Side-chain changes in a minibinder against a thioredoxin domain-containing protein

A phenylalanine, just past a pair of cysteines and a proline, marked the binding site on this target, a thioredoxin domain-containing protein. Around it lay two histidines, a lysine and the first residues of the target chain.

Target sequence: MSLTPSNMLPLGTKAPTFNLVDAVTKNSYSLEDIKGTKGTVVMFICNHCPFVKHVNDELVRTANDYRVTGFGFVAINSNDIEKYPQDHPDLMWKTAREENYPFPYLFDATQDVAKAYKAACTPDFFVFDAELKLVYRGQLDNSRPGNGIPVNGRDLRESLDNILNNNPQRKDQKPSIGCNIKWKS

The starting design was an 88-residue minibinder that met this site mainly through its first two helices.

Starting sequence: ESAAQMILGMGGEMRLSDDPAEMDYYIDFIEDFLEENPDSPDADKIRRLLELARELRDALRRLRRGRGSRREVDRIRRRIERFLRRNQ

Predicted complex (target, then binder):
């Protein structure tokens, strides 16, 4: 497993649907349950990936800042738990509680949702507008472990602000970089 | 940034981890990098970092099982810190 860039799903793609179990509440959540009036943020993450650990506090800050403006947020763990028991839903529950995630943390056991989103790495970010059309996918910000740039959510936050302000999205969206999603063989 | 620079930077953050499961993810990432890039000019230093990460992971596991010591963990962390300063 080396550095894996996001696949950059084509802009305008209609949000793939899902119906997955939240590790915290044990309730099922669909895309319809998650979507916000202004837009929807779908994030692929895992429990212990160093790239996810690097950004976790900012995921929480961004979700808290923007859920009140009309955005729905969801995190999805799609890793193979046979090979990576650290990503088991019981440990997802623990992670969500410890990190104080203000969004559902869903388990994609079949990996069909990750495949439908063409998700590649953790973290991998997807922003859909009010019509559930993809308007942003890419990095959270320019911060990487060791590069001295603070984790501030700049790229993700800018895309959300552009929705709120009816501004066009930037054309030079940069891929997210992370650990590859742990695919079943 | 290069993959080697990110691996070394991750080492700076991960050396402070108290959780062997976090170290396992980092170790897996380094192992995959080395398998995919055996001829990287940074491979030897990355292999040395991998050895230190495994020592830390194992020391953290011992500590959780009541068989290790915080002094042992701290000593390995200092070795990682010195290694990173020499190589960044």
């Amino acid at each position: 497993m080396s550095l894996t860039p996001s696949n950059m799903l084509p802009l305008g793609t209609k949000a793939p649907t899902f119906n997955l179990v939240d590790a915290v509440t044990k309730n099922s959540y669909s895309l319809e349950d998650i979507k916000g009036t202004k837009g929807t943020v779908v994030m692929f993450i895992c429990n212990h990936c160093p790239f996810v650990k690097h950004v976790n506090d900012e995921l929480v800050r961004t979700a808290n800042d923007y859920r009140v403006t009309g955005f729905g947020f969801v995190a999805i763990n799609s890793n193979d738990i046979e090979k990576y028991p650290q990503d088991h839903p019981d440990l997802m529950w623990k992670t969500a509680r410890e990190e104080n995630y203000p969004f559902p943390y869903l388990f994609d056991a079949t990996q069909d949702v990750a495949k439908a989103y063409k998700a590649a790495c953790t973290p991998d970010f997807f922003v859909f507008d009010a019509e559930l059309k993809l308007v942003y996918r890419g990095q959270l910000d320019n911060s990487r472990p060791g590069n001295g740039i603070p984790v501030n959510g700049r790229d993700l936050r800018e895309s959300l602000d552009n929705i709120l302000n009816n501004n066009p999205q930037r054309k030079d969206q940069k891929p997210s970089i992370g650990c590859n999603i742990k695919w079943k063989s | 940034e290069s993959a080697a620079q990110m691996i070394l930077g991750m080492g700076g953050e991960m050396r402070l981890s108290d959780d062997p499961a976090e170290m396992d993810y980092y170790i897996d990432f380094i192992e995959d990098f080395l398998e995919e890039n055996p001829d990287s000019p940074d491979a030897d230093k990355i292999r040395r970092l991998l050895e230190l990460a495994r020592e830390l992971r194992d020391a953290l596991r011992r500590l959780r099982r009541g068989r290790g010591s915080r002094r042992e963990v701290d000593r390995i962390r200092r070795r990682i810190e010195r290694f990173l300063r020499r190589n960044q």

None of these binders was made or assayed, so every structure and binding effect described here is a prediction. Each variant carried one change and was compared with the parent sequence, meaning the best design up to that point.

Variant 1. The binder bearing E36→R was predicted to underperform the parent sequence. In helix 2, the glutamate had formed a hydrogen bond with target S2, whereas the arginine only grazed target M1 and S2. A carboxylate accepts hydrogen bonds and an arginine side chain donates them, so the start of the target chain may have needed an acceptor. E36 stayed.

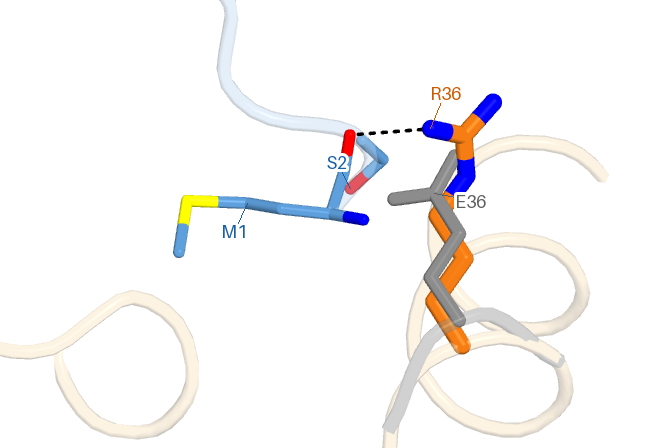
E36→R beside target M1 and S2, with the old side chain in gray, the new one in orange and target residues in blue. In every panel, a dashed line is a polar contact in that particular model; the description keeps to bonds found in a majority of the models.

Variant 2. When D19→I was applied, binding was expected to weaken sharply. D19 sat in the loop between helices 1 and 2 with no lasting contact to the target, yet with isoleucine there the binder could not be placed reliably. The contacts did not explain this. Aspartate often stabilizes turns and helix starts, which a branched hydrocarbon might have failed to do. The change was dropped.

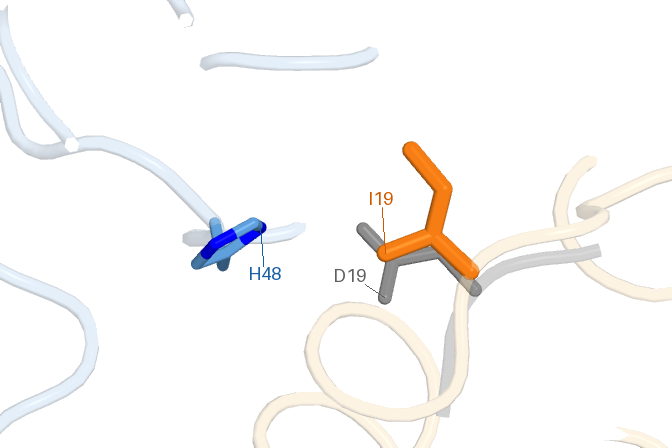
D19→I in a binder loop, shown with target H48.

Variant 3. With Y25→L, predicted affinity for the target decreased. The helix 2 tyrosine had rested against target C46, H48, C49 and Q86, and of these leucine reached only H48. This stretch around the cysteines probably suited a long, flat ring better than a shorter aliphatic side chain, and Y25 was retained.

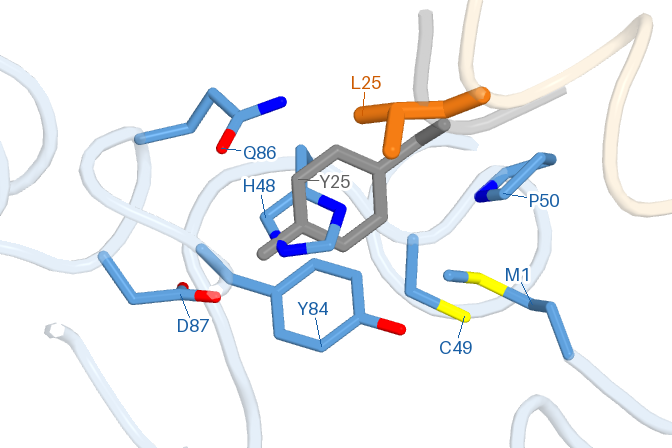
Y25→L with target residues including H48, C49, Y84, Q86 and D87.

Variant 4. The binder carrying A3→L fell short of the parent sequence in the predictions. In helix 1, the alanine had only brushed the target's L3, and the new leucine settled against it. Pairing two hydrophobic side chains usually looks attractive, so the contacts offered no reason for the decline. The alanine remained.

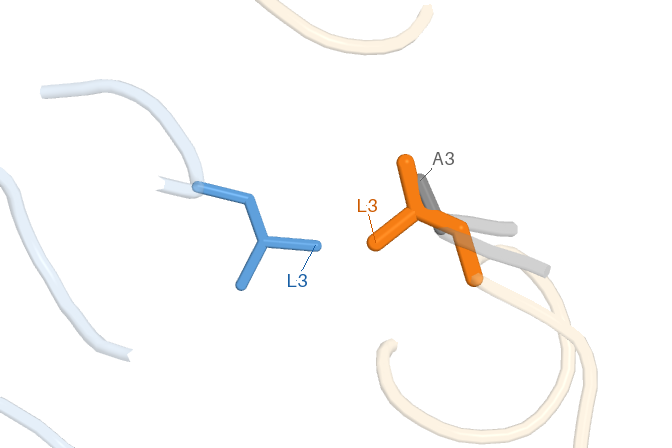
Binder change A3→L next to the target's L3.

Variant 5. Once E36→L was introduced, the modelled hold on the target weakened greatly. The hydrogen bond to target S2 disappeared, and leucine found no stable partner. Binder Y25 picked up a contact with target M1, apparently too little to compensate for the loss of a polar anchor in helix 2. The leucine was discarded.

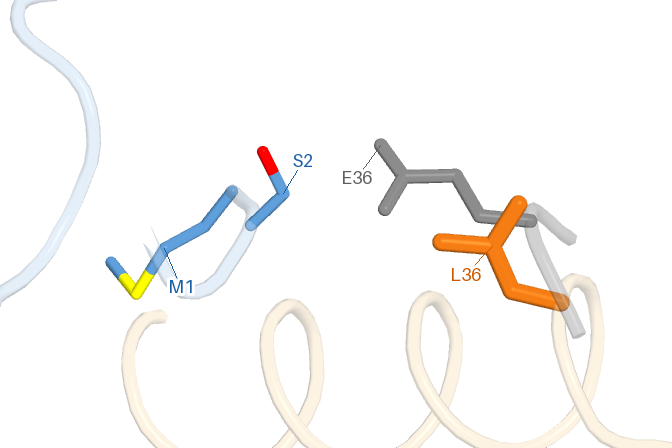
E36→L alongside target M1 and S2.

Variant 6. In the case of E22→K, computed affinity fell steeply. The helix 2 glutamate had lain against target K53 and formed a salt bridge with it, while the lysine variant had no dependable binding position. Reversing the charge most likely turned an attraction into a repulsion between two lysines. The parent sequence was left unchanged.

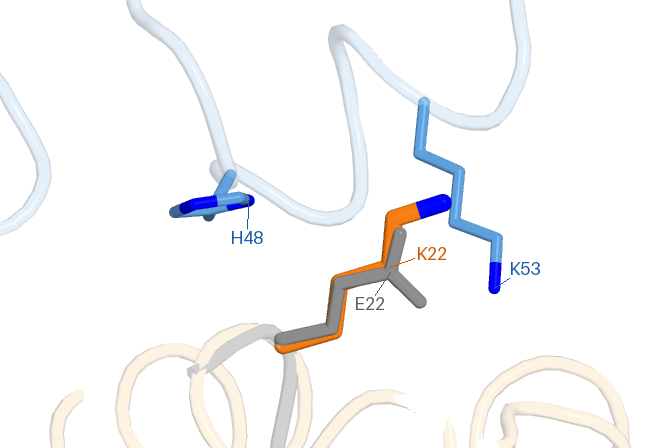
E22→K with target H48 and K53, the variant overlaid on the pose of the parent sequence.

Variant 7. The binder with D24→K was predicted to do worse than the parent sequence. The aspartate, in helix 2, had skimmed target Q86, and the longer lysine instead leaned on target Y84. Farther along the helix, binder E36 lost its hydrogen bond to target S2. The new contact may have cost a more useful one, and the change was not adopted.

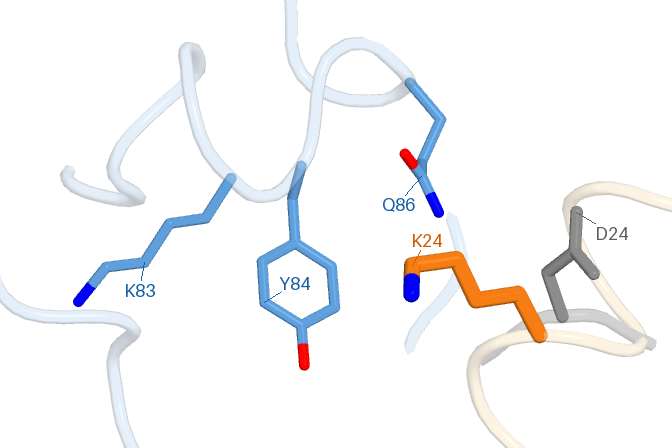
D24→K near target K83, Y84 and Q86.

Variant 8. When E36→Q was applied, the interaction was expected to weaken. Glutamine is about the size of glutamate and can still accept a hydrogen bond, yet it lost the bond to target S2 and made only glancing contact there and at target M1. This suggested that the negative charge mattered as well as shape and polarity. The glutamate was kept.

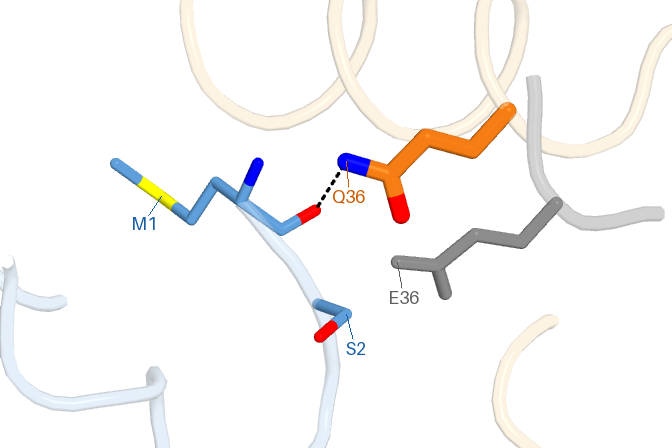
E36→Q shown with target M1 and S2.

Variant 9. Following A21→E, predicted affinity went down. The helix 2 alanine had hardly reached target Q86, and glutamate made fuller contact with it. However, binder E1 lost its hydrogen bond to target N147, and binder Y26 came away from target P50. These losses plausibly outweighed the local gain, and A21 stayed.

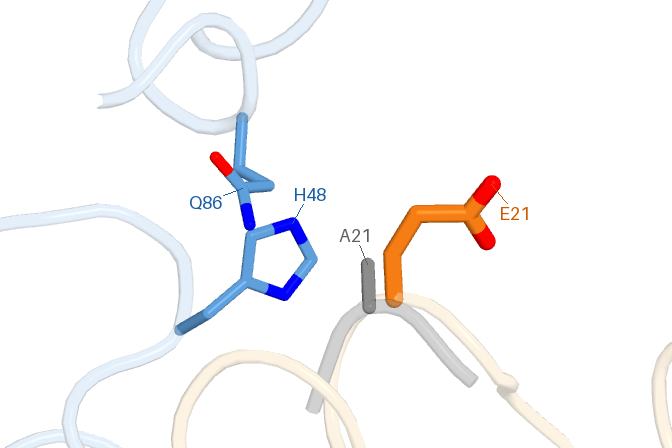
A21→E beside target H48 and Q86.

Variant 10. The binder bearing M14→Q was computed to trail the parent sequence. Neither side chain held a consistent contact with the target from this helix 1 position, but binder E1 separated from target N147, as did binder Y26 from target P50. Replacing a hydrophobic side chain with a polar amide may have shifted how the helices sat on the site. The glutamine was set aside.

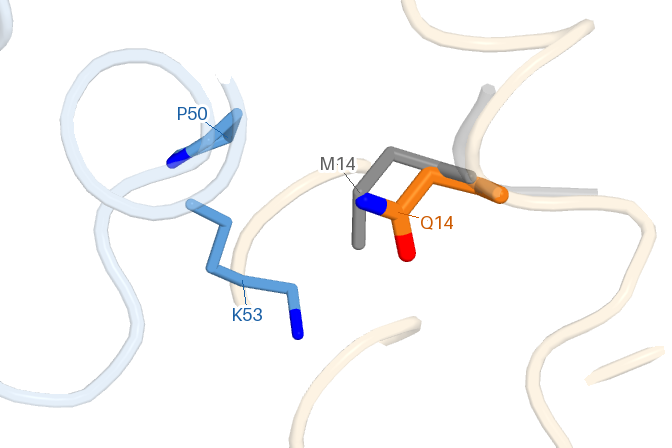
M14→Q with target P50 and K53.

Variant 11. With D28→A in place, binding was predicted to become much weaker. Neither the helix 2 aspartate nor the alanine engaged the target steadily. Elsewhere, the hydrogen bond from binder E1 to target N147 was lost, along with the packing of binder M10 on target F51. The harm therefore seemed indirect, although its route to those distant positions was unclear. D28 was retained.

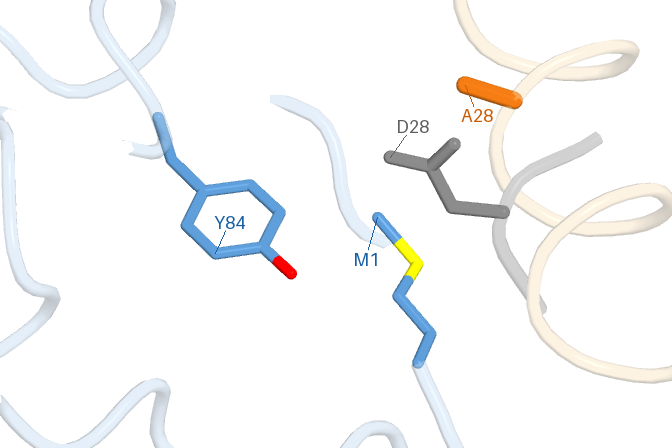
D28→A shown with target M1 and Y84.

Variant 12. In the case of E36→P, modelled affinity declined. Proline gave up the hydrogen bond to target S2 without forming a lasting contact of its own, and binder Y26 lost touch with target P50. Proline can distort a helix, but the missing carboxylate was the simpler explanation, since arginine, leucine and glutamine had also fared worse here. The change was rejected.

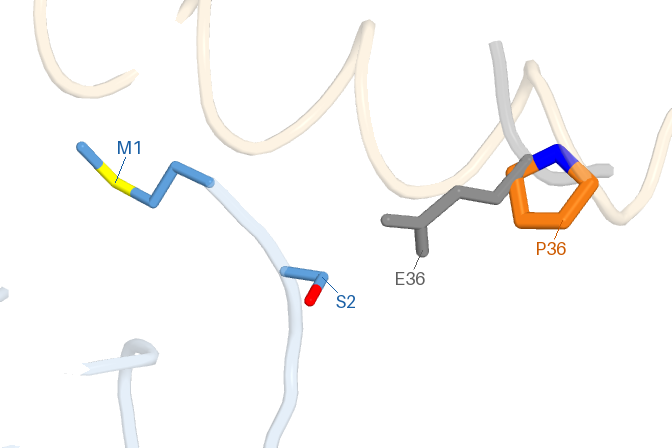
E36→P near target M1 and S2.

Variant 13. The binder bearing M14→L was predicted to outperform the parent sequence. Where methionine had made no sustained contact, leucine nestled against target P50. A proline ring offers a small nonpolar surface, and leucine, which is branched and less flexible than methionine, probably covered it more consistently. A preference for hydrophobic contact would also fit the poorer result with glutamine. L14 became part of the parent sequence.

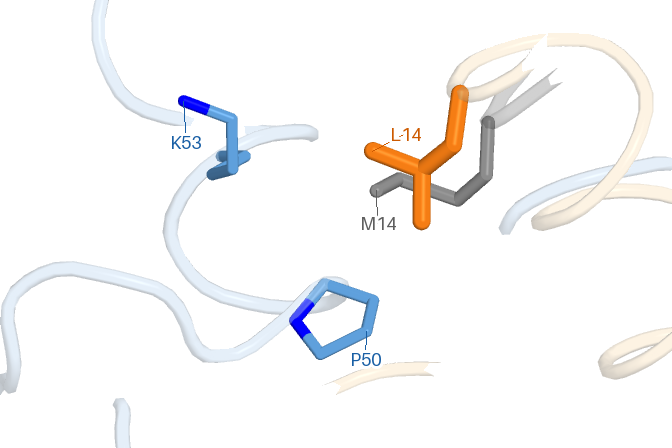
M14→L with target P50 and K53.

Variant 14. When A21→Y was applied, binding was expected to persist about unchanged. In this parent sequence the alanine lightly touched target H48. Tyrosine spread across target H48, Q86 and L91, and binder D19 gained a hydrogen bond to target H48. There was evidently room for a ring, but as with glutamate at this position, added contact brought no clear advantage. The parent sequence kept its alanine.

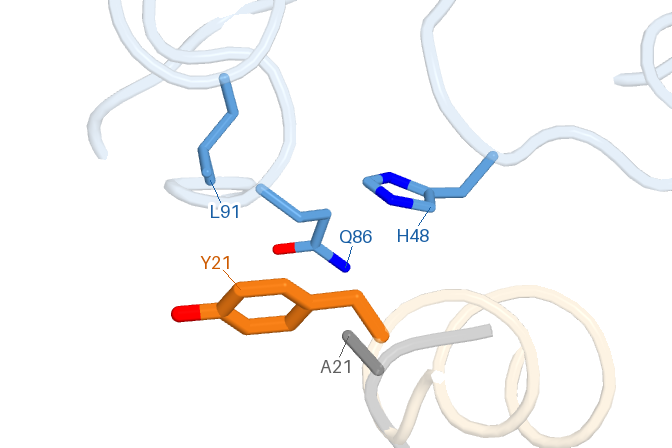
A21→Y alongside target H48, Q86 and L91.

Variant 15. With F29→K, predicted affinity dropped a long way. From helix 2, the phenylalanine had pressed against target S2, L3, F51 and C179, a largely nonpolar patch. The lysine variant yielded no trustworthy arrangement of the complex. Removing the ring and asking a charged group to shed water in its place was probably too costly, and F29 remained.

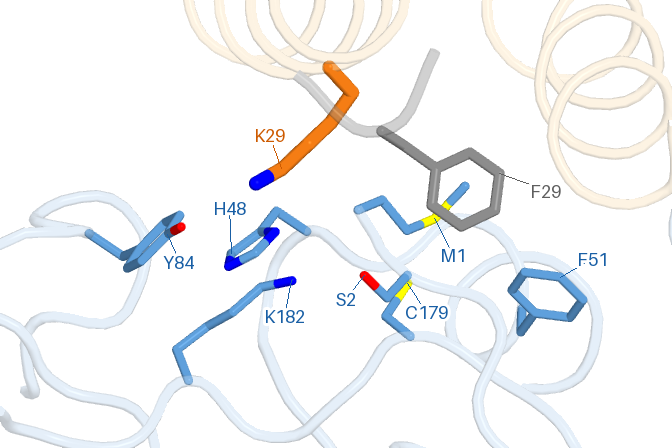
F29→K with target residues including M1, S2, F51 and C179.

Variant 16. The binder carrying M6→L surpassed the parent sequence in the predictions. In helix 1, leucine met the same target residues as methionine had: L3, F51 and R144. Binder E13 gained a hydrogen bond to the backbone of target G146, while binder D19 gained one to target H48 and a salt bridge with target K53. In exchange, binder E13, E22 and F29 lost their packing against target H54, H48 and C179, respectively. Leucine may have fitted the nonpolar patch more snugly, or the benefit may have come from the rearranged polar contacts. L6 was carried forward with L14.

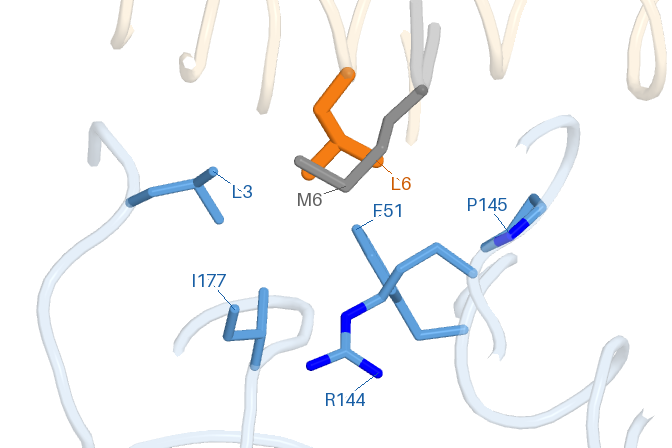
M6→L among target L3, F51, R144, P145 and I177.

Variant 17. Once E22→D was introduced, binding was predicted to strengthen greatly. The glutamate had touched target P50 and K53, forming a salt bridge with the latter. Aspartate, one methylene shorter, left the proline but kept both interactions with the lysine and added a hydrogen bond to target H48. The shorter side chain probably held the charge where it could serve both partners, a reading consistent with the poor showing of lysine here. Elsewhere, binder E1 and E13 came to rest on target N147 and H54, respectively. The gain came even though binder E13 lost its bond to target G146, binder D19 lost its links to target H48 and K53, and binder R64 drew close to the similarly charged target K94. D22 was adopted.

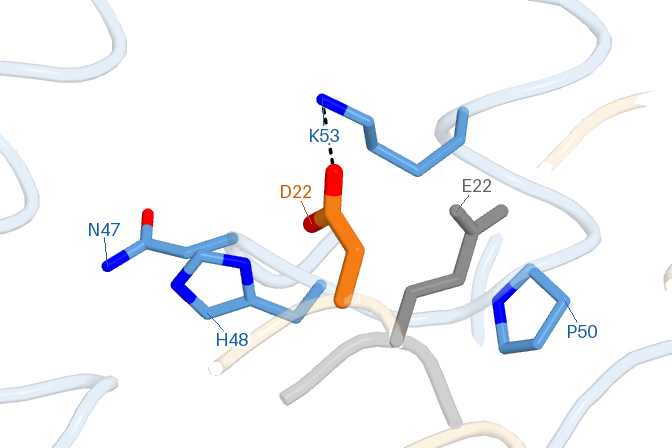
E22→D beside target N47, H48, P50 and K53.

The best design overall combined M6→L, M14→L and E22→D. Its interface was modelled with confidence, and it was predicted to bind far better than the starting design.

Final sequence: ESAAQLILGMGGELRLSDDPADMDYYIDFIEDFLEENPDSPDADKIRRLLELARELRDALRRLRRGRGSRREVDRIRRRIERFLRRNQ

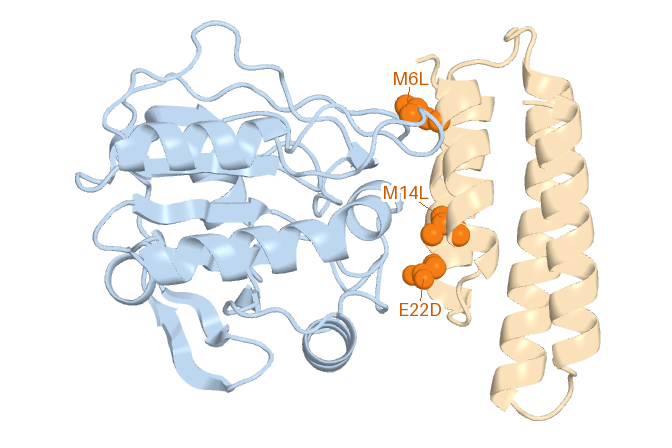
The whole final complex, with the target in pale blue, the binder in pale orange and the side chains from M6→L, M14→L and E22→D as orange spheres.

Taken together, the predictions favored a hydrophobic center over target L3, P50 and F51, supplied by binder L6, M10, L14 and F29. Leucine was preferred to methionine at binder positions 6 and 14, while M10 was never varied. Aromatic rings did better than the alternatives tried at binder position 29, facing target F51, and at position 25, near target C46 and H48.

Around that center, the predictions favored well-placed acidic side chains on the binder: a short aspartate at 22 for target H48 and K53, and a glutamate at 36 for target S2. Binder D19 and D28 were also worth preserving despite having no steady contacts at the start, and in the final model D28 formed a hydrogen bond with target Y84 and a salt bridge with target K182. Binder E1 and E13 added hydrogen bonds to target N147 and H54.

The predictions argued against a positive charge at binder positions 22, 24, 29 or 36, a polar amide at 14, and removal of the carboxylates at 19, 28 or 36. Enlarging the binder's alanines at 3 and 21 added contact without improving predicted binding, so small side chains sufficed there.